User: The target is sporulation protein YqfC, from unclassified Bacillota.

Target sequence: MQREGSAVERERPSVAERLVHALDLPPEVLLNVPKTTLIGNVQVLVENHLGLLQYDPRAMRIRTARGELVITGAGLRIGSILPRELVVDGRIVHVELRR

Starting minibinder sequence: SKKKLEIEIMFPITLDDGSSVTVPVRITEEFDLDEDKLEKKIKEEEKEKGDDKITKEIEIKPLNDKKAKVYIKITVEKDGKKKTREAEFIAALN

Co-folded model of the target and the binder:
Amino acid sequence: MQREGSAVERERPSVAERLVHALDLPPEVLLNVPKTTLIGNVQVLVENHLGLLQYDPRAMRIRTARGELVITGAGLRIGSILPRELVVDGRIVHVELRR
Amino acid sequence: SKKKLEIEIMFPITLDDGSSVTVPVRITEEFDLDEDKLEKKIKEEEKEKGDDKITKEIEIKPLNDKKAKVYIKITVEKDGKKKTREAEFIAALN
Repeated sequence: MQREGSAVERERPSVAERLVHALDLPPEVLLNVPKTTLIGNVQVLVENHLGLLQYDPRAMRIRTARGELVITGAGLRIGSILPRELVVDGRIVHVELRR
Repeated sequence: SKKKLEIEIMFPITLDDGSSVTVPVRITEEFDLDEDKLEKKIKEEEKEKGDDKITKEIEIKPLNDKKAKVYIKITVEKDGKKKTREAEFIAALN
């Protein structure tokens, strides 16, 4: 259960407005988990991540709130590391969430 | 406005003798994006025994107020031989 508690707004939002904002959040943000999308065997998109820990063409390790996401393969490379997405390209063999 | 790039990535590099060295790359850089383009180039060397050394070459080019292109080249020199690892990616400015 994750509540948006940012207080940068000028006016205090109503209960209904806070509920609408919470309902607009993606499920992985609310559950505080990574959302991992495997596209064939060539790309992994990771959303709601906490950054790239280790760069290796055979294995990428990505920090998440629920542990390390380990992507194994060959010729792995990172396309982007953005707040809501991390893209791994290459030949994907195995994807594992450790811990 | 000022934006920051913060990255910490470990680079495991397997040497010709089968051993592995893990090279940390830590970047903490600020950019004032109201100025003209501010490309940054960073070179770090760590000398070992004899002629052995580890070199990190980092180039950061802001693309806009939210993103920068990052290039990293790591060179490990051991026993007269070189092993390199390169990475290039788009990263967020905060």

All structures and binding changes discussed here are computed, and none is confirmed by measurement.

Evaluate F11I with F89Y: better binder, worse binder, or equivalent?

Model: A far worse binder, by prediction. In the starting design, Phe11 rests against target Tyr55, and Phe89 against target Ile78 and Ile81. The variant cannot be placed reliably on the target. Losing one aromatic ring or adding a hydroxyl beside two nonpolar side chains could each be responsible.

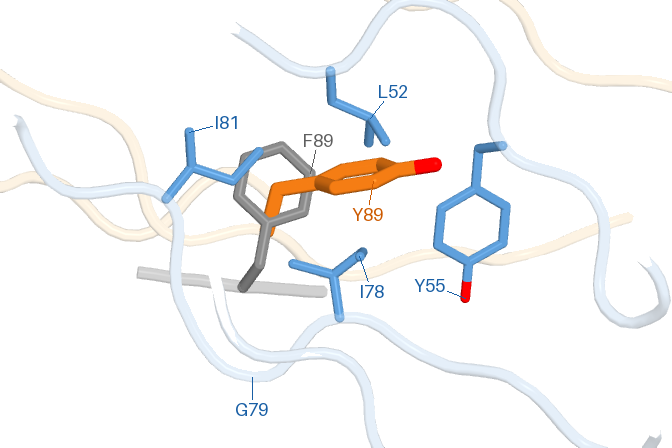
F89Y overlaid on the earlier pose near target Tyr55, Ile78 and Ile81, with the old side chain gray, the new one orange and target residues blue. In every panel, a dashed line is a polar contact in that particular model; the text follows the consensus of the predictions, so the two can differ.

User: With I9L and K67F, would the binder hold the target more firmly?

Model: No, far less firmly in the prediction. Binder Ile9 lies against target Leu52, Gln54 and Tyr55, while Lys67 meets target Leu82. Both replacements are hydrophobic, yet no dependable binding mode emerges, so shape may matter as much as greasiness.

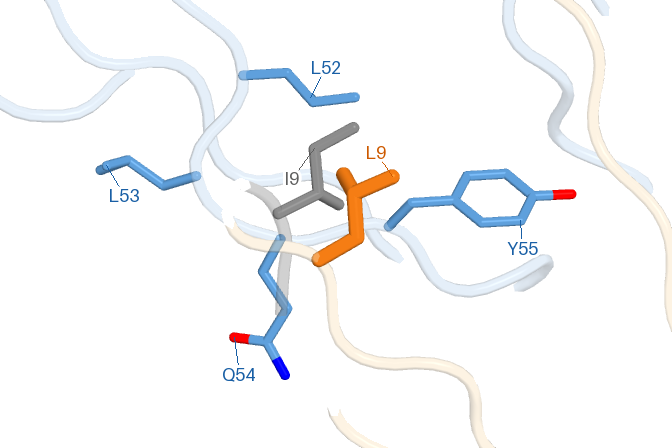
I9L beside target Leu52, Leu53, Gln54 and Tyr55.

User: Predict the direction in which I9H with F89G shifts affinity.

Model: Sharply downward; predicted affinity drops, and the binder's position becomes uncertain. Histidine brings a polar ring to the spot by target Leu52, and glycine removes the side chain that covered target Ile78 and Ile81. Both plausibly cost hydrophobic contact.

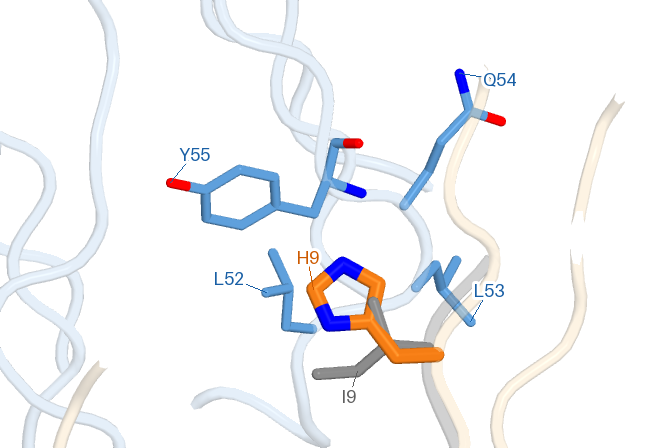
I9H overlaid on the earlier pose near target Leu52, Gln54 and Tyr55.

User: Is L38V with A87P better, worse or equivalent?

Model: Better, as predicted, and this pair becomes the baseline. Binder position 38 makes no lasting target contact with either side chain. Ala87 touched target Tyr55, but Pro87 does not in this model, and binder Ile9 loses that contact too. The contacts therefore don't explain the gain. Proline may stiffen its loop, though the two mutations cannot be separated.

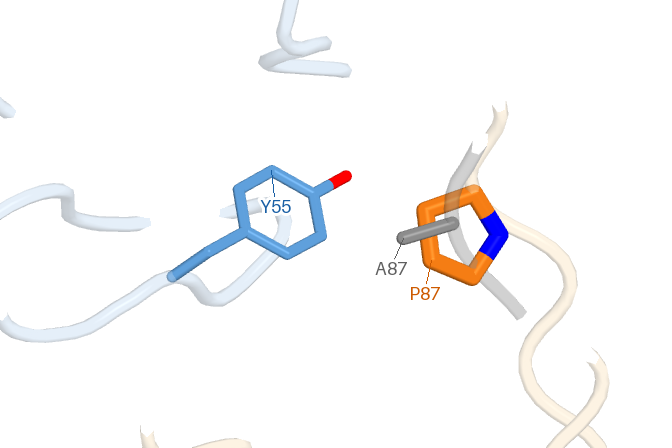
A87P near target Tyr55.

User: Would K67R with R85K give a firmer hold?

Model: No, a much weaker one is expected, with no reliable placement. In the baseline, binder Lys67 contacts target Leu82, and Arg85 forms a salt bridge with target Asp56 while leaning on Pro57. Both mutations keep the positive charge, but lysine lacks arginine's reach and flat guanidinium group, which may matter at Asp56.

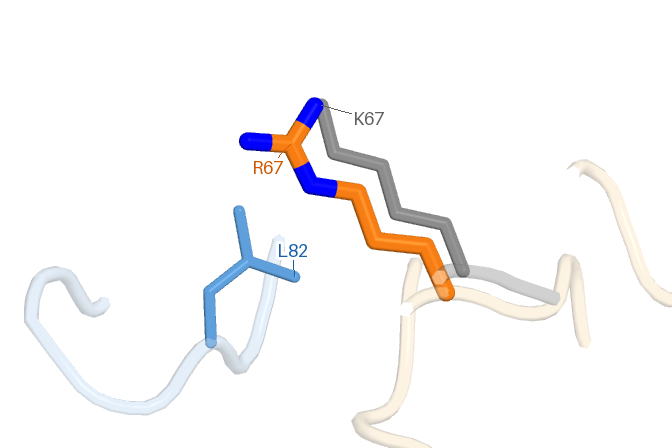
K67R overlaid on the earlier pose near target Leu82.

User: Which way does E8A with R85Y move affinity?

Model: Steeply downward in the prediction, which finds no convincing complex. Binder Glu8 only grazes target Leu52, whereas tyrosine at 85 cannot form the salt bridge to target Asp56. That makes R85Y the likelier cause.

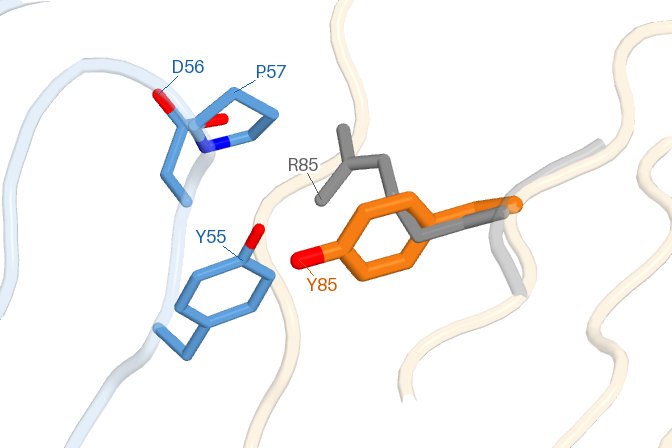
R85Y overlaid on the earlier pose near target Tyr55, Asp56 and Pro57.

User: Evaluate M10E with I42V.

Model: A better binder, by prediction, and the baseline now takes on both mutations. Binder Met10 makes backbone hydrogen bonds with target Leu53 and Tyr55 and lies against Gln54. Glu10 keeps all of this and adds a hydrogen bond to Gln54, whose amide suits a carboxylate partner. That is a plausible source of the gain, but I42V, which makes no persistent target contact, may contribute.

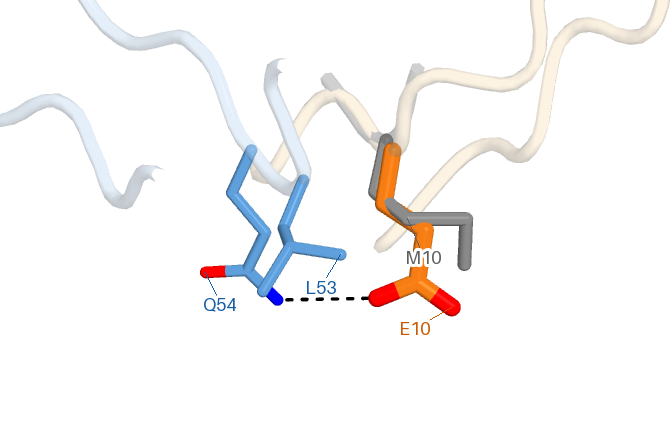
M10E beside target Leu53 and Gln54.

User: Would the binder grip more tightly with E10K and F89Y?

Model: No, the modelled grip is far looser, and no trustworthy arrangement appears. Lysine at binder position 10 reverses the charge and cannot accept a hydrogen bond from target Gln54. Tyr89 again brings a hydroxyl toward target Ile78 and Ile81. Either change could do the damage.

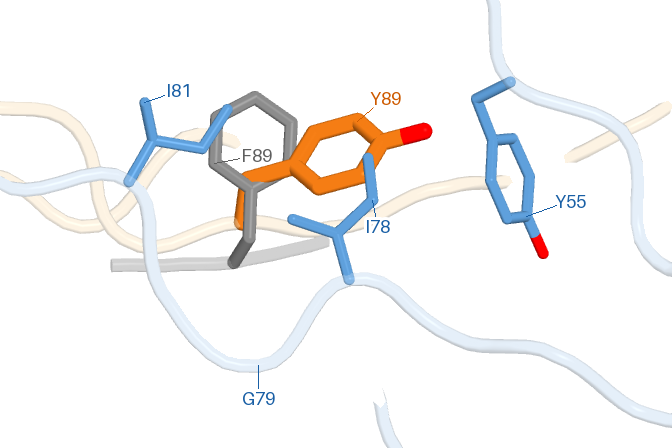
F89Y overlaid on the earlier pose near target Tyr55, Ile78, Gly79 and Ile81.

User: Predict how R85Y with A92P shifts affinity.

Model: Far downward, as computed, leaving the binding mode unresolved. Besides removing the charge that pairs with target Asp56, this replaces binder Ala92, which makes a backbone hydrogen bond with target Ile81 and sits against Leu82 and Pro83. Proline has no backbone NH and fits poorly in strands, so it probably disrupts that pairing.

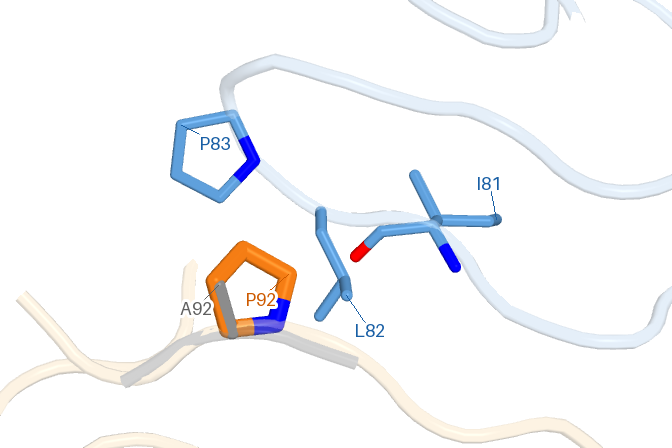
A92P overlaid on the earlier pose near target Ile81, Leu82 and Pro83.

User: How does R85Y with I90T compare: better, worse or equivalent?

Model: Far worse, in the prediction, with no well-defined complex. Binder Ile90 makes backbone hydrogen bonds with target Gly79 and Ile81 and touches Ser80. Threonine is similarly branched, but smaller and more polar. Since the salt bridge from binder Arg85 is also removed, threonine's own effect is unclear.

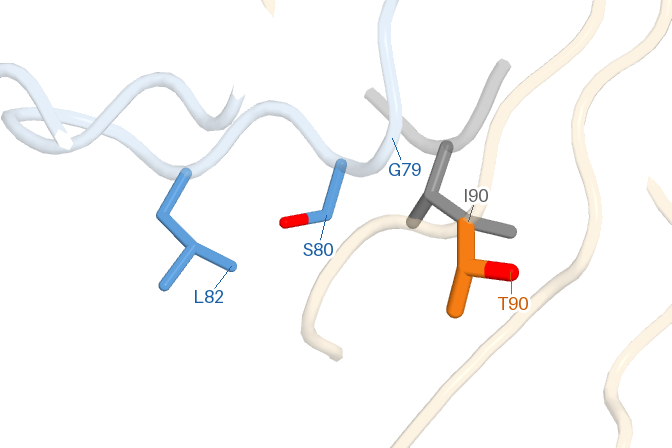
I90T beside target Gly79, Ser80 and Leu82.

User: Would R85W with I90W make the binder hold on more firmly?

Model: No, much less firmly by prediction, and the model cannot settle on a placement. Tryptophan offers target Asp56 no positive charge, and at binder position 90 its bulk may crowd the strand pairing around target Ser80.

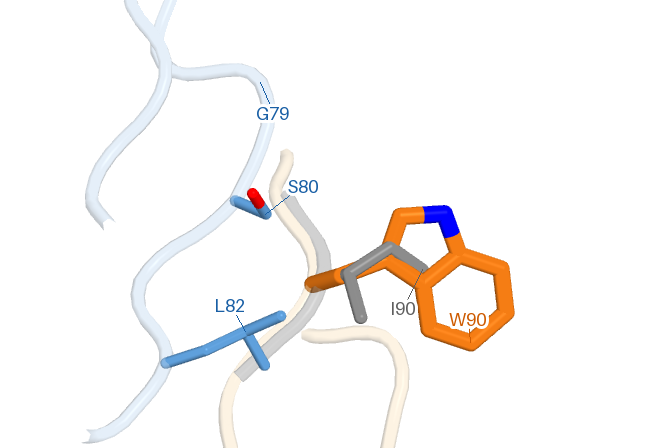
I90W overlaid on the earlier pose near target Gly79, Ser80 and Leu82.

User: Where does I90T with A92P take affinity?

Model: Well down, according to the prediction. Binder Thr90 loses the backbone hydrogen bonds to target Gly79 and Ile81, and merely brushes Ile78, Ser80 and Ile81. Pro92 touches target Ile81 but lacks alanine's hydrogen bond and its contacts with Leu82 and Pro83. Binder Lys67 also leaves target Leu82. This edge of the interface seems to come unzipped, even with binder Arg85 retained.

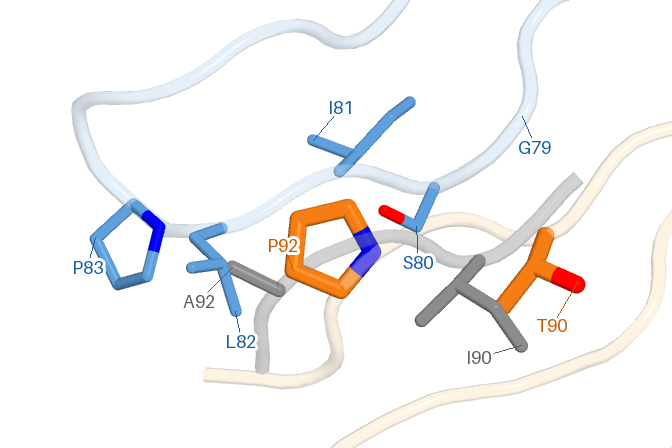
I90T and A92P beside target Gly79, Ser80, Ile81, Leu82 and Pro83.

User: Evaluate E10D with N94H.

Model: A far worse binder, as modelled. Binder Asp10 keeps the backbone bonds to target Leu53 and Tyr55 and still touches Gln54, but loses the hydrogen bond to it, perhaps because aspartate is one carbon shorter. His94 skims target Pro83, where Asn94 had no lasting contact. The binder also shifts on the target, so the lost bond may not be the whole explanation.

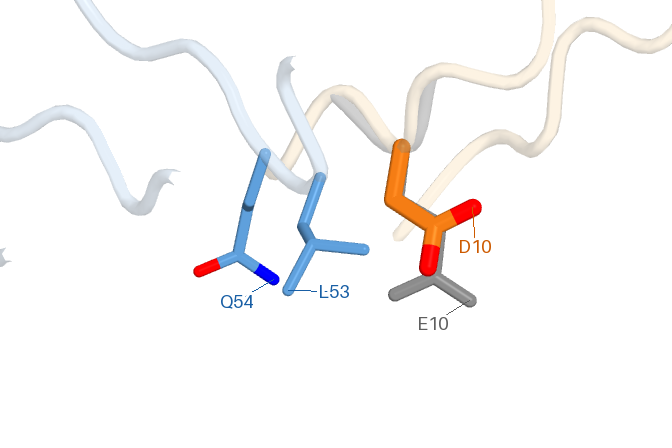
E10D beside target Leu53 and Gln54.

User: With P87V and E88L, is the hold any firmer?

Model: No, it is predicted to be weaker. In the present baseline, binder Pro87 does contact target Tyr55. Val87 keeps that contact and adds target Ile78, while position 88 only grazes Ile78 as either glutamate or leucine. The contacts don't account for the decline, though losing proline's rigidity or exposing a leucine might.

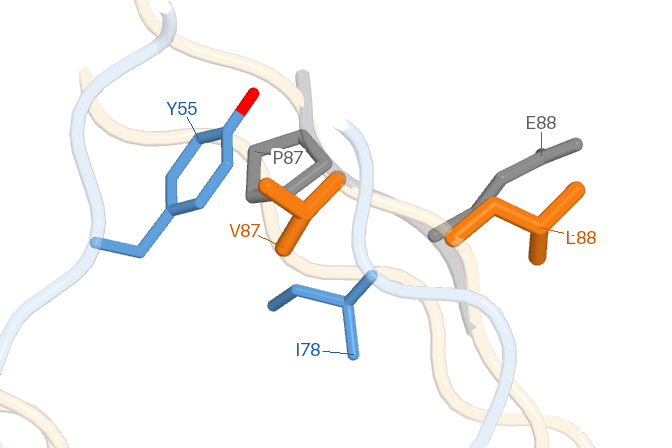
P87V and E88L near target Tyr55 and Ile78.

User: Predict the direction for E8H with P87G.

Model: Downward, with a large expected drop in affinity. Binder His8 brushes target Leu52 just as glutamate did, but Gly87 gives up proline's contact with target Tyr55. Glycine also makes a loop more flexible, which would fit the idea that rigidity helps here, although E8H may share the blame.

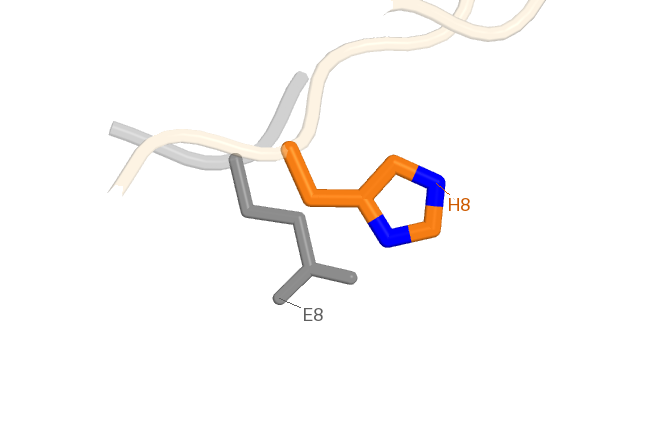
E8H, with no target residue close enough to be drawn.

User: Is T28N with I74V better, worse or equivalent?

Model: Better, by prediction, so both join the baseline. These binder strand positions make no sustained target contact before or after. Elsewhere, binder Pro87 gains a contact with target Ile78. A subtle adjustment of the fold may be responsible, but neither mutation can be credited alone.

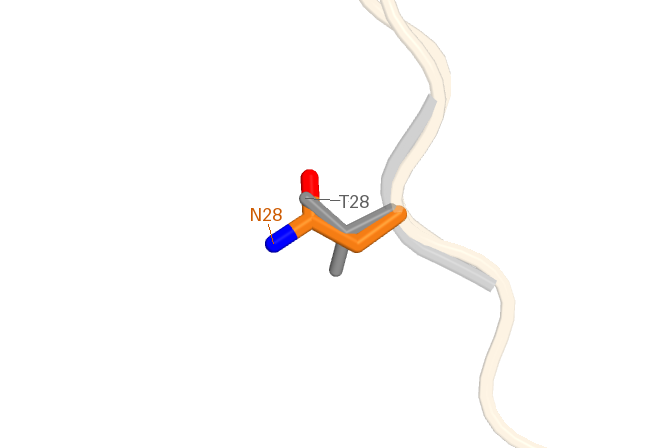
T28N, with no target residue close enough to be drawn.

User: Would K67R with N94Y strengthen the hold?

Model: No, the predicted hold is about as firm as before, and the baseline stays. Binder Arg67 lies against target Leu82 as lysine did, and Tyr94, like asparagine, finds no stable contact. Arginine seems tolerated at 67, which points to R85K as the harmful half of that earlier pair, though the baseline has changed since.

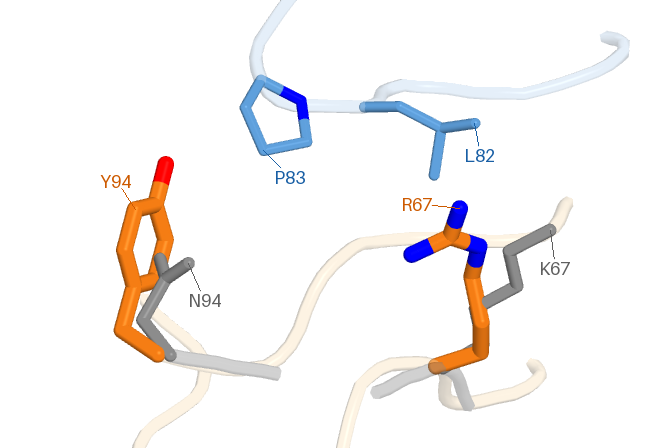
K67R and N94Y near target Leu82 and Pro83.

User: Which design is best overall?

Model: The one carrying M10E, T28N, L38V, I42V, I74V and A87P. It is predicted to bind far better than the starting design, with a confidently modelled interface.

Final sequence: SKKKLEIEIEFPITLDDGSSVTVPVRINEEFDLDEDKVEKKVKEEEKEKGDDKITKEIEIKPLNDKKAKVYIKVTVEKDGKKKTREPEFIAALN

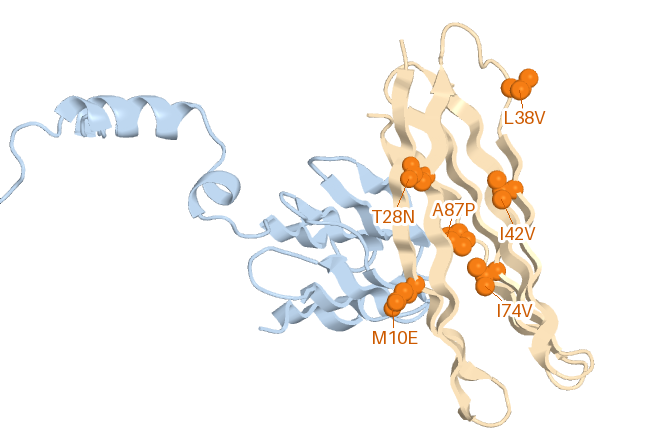
The final complex, with the target pale blue, the binder pale orange and side chains that differ from the start as orange spheres.

User: What does this target want from a binder?

Model: The predictions favor backbone pairing along two target strands: binder position 10 with target Leu53 and Tyr55, and binder positions 90 and 92 with target Gly79 and Ile81. Around these they favor nonpolar side chains, with binder Ile9 against target Leu52 and Gln54, Phe11 against Tyr55, Pro12 against Gln54, and Phe89 against Ile78 and Ile81. Binder Ile90 and a small Ala92 suit the second pairing, and lysine or arginine at 67 can cover target Leu82.

Two polar partners appear valuable: glutamate at binder position 10 for target Gln54, and arginine at 85 for target Asp56. Proline is favored in the binder's loop at 87, next to target Tyr55 and Ile78.

The predictions argue against replacing binder Arg85, shortening or reversing the charge of Glu10, putting proline at 92, loosening the loop at 87, or swapping Phe89 for tyrosine or glycine. Because every trial pairs two mutations, each of these preferences for a single position remains an inference.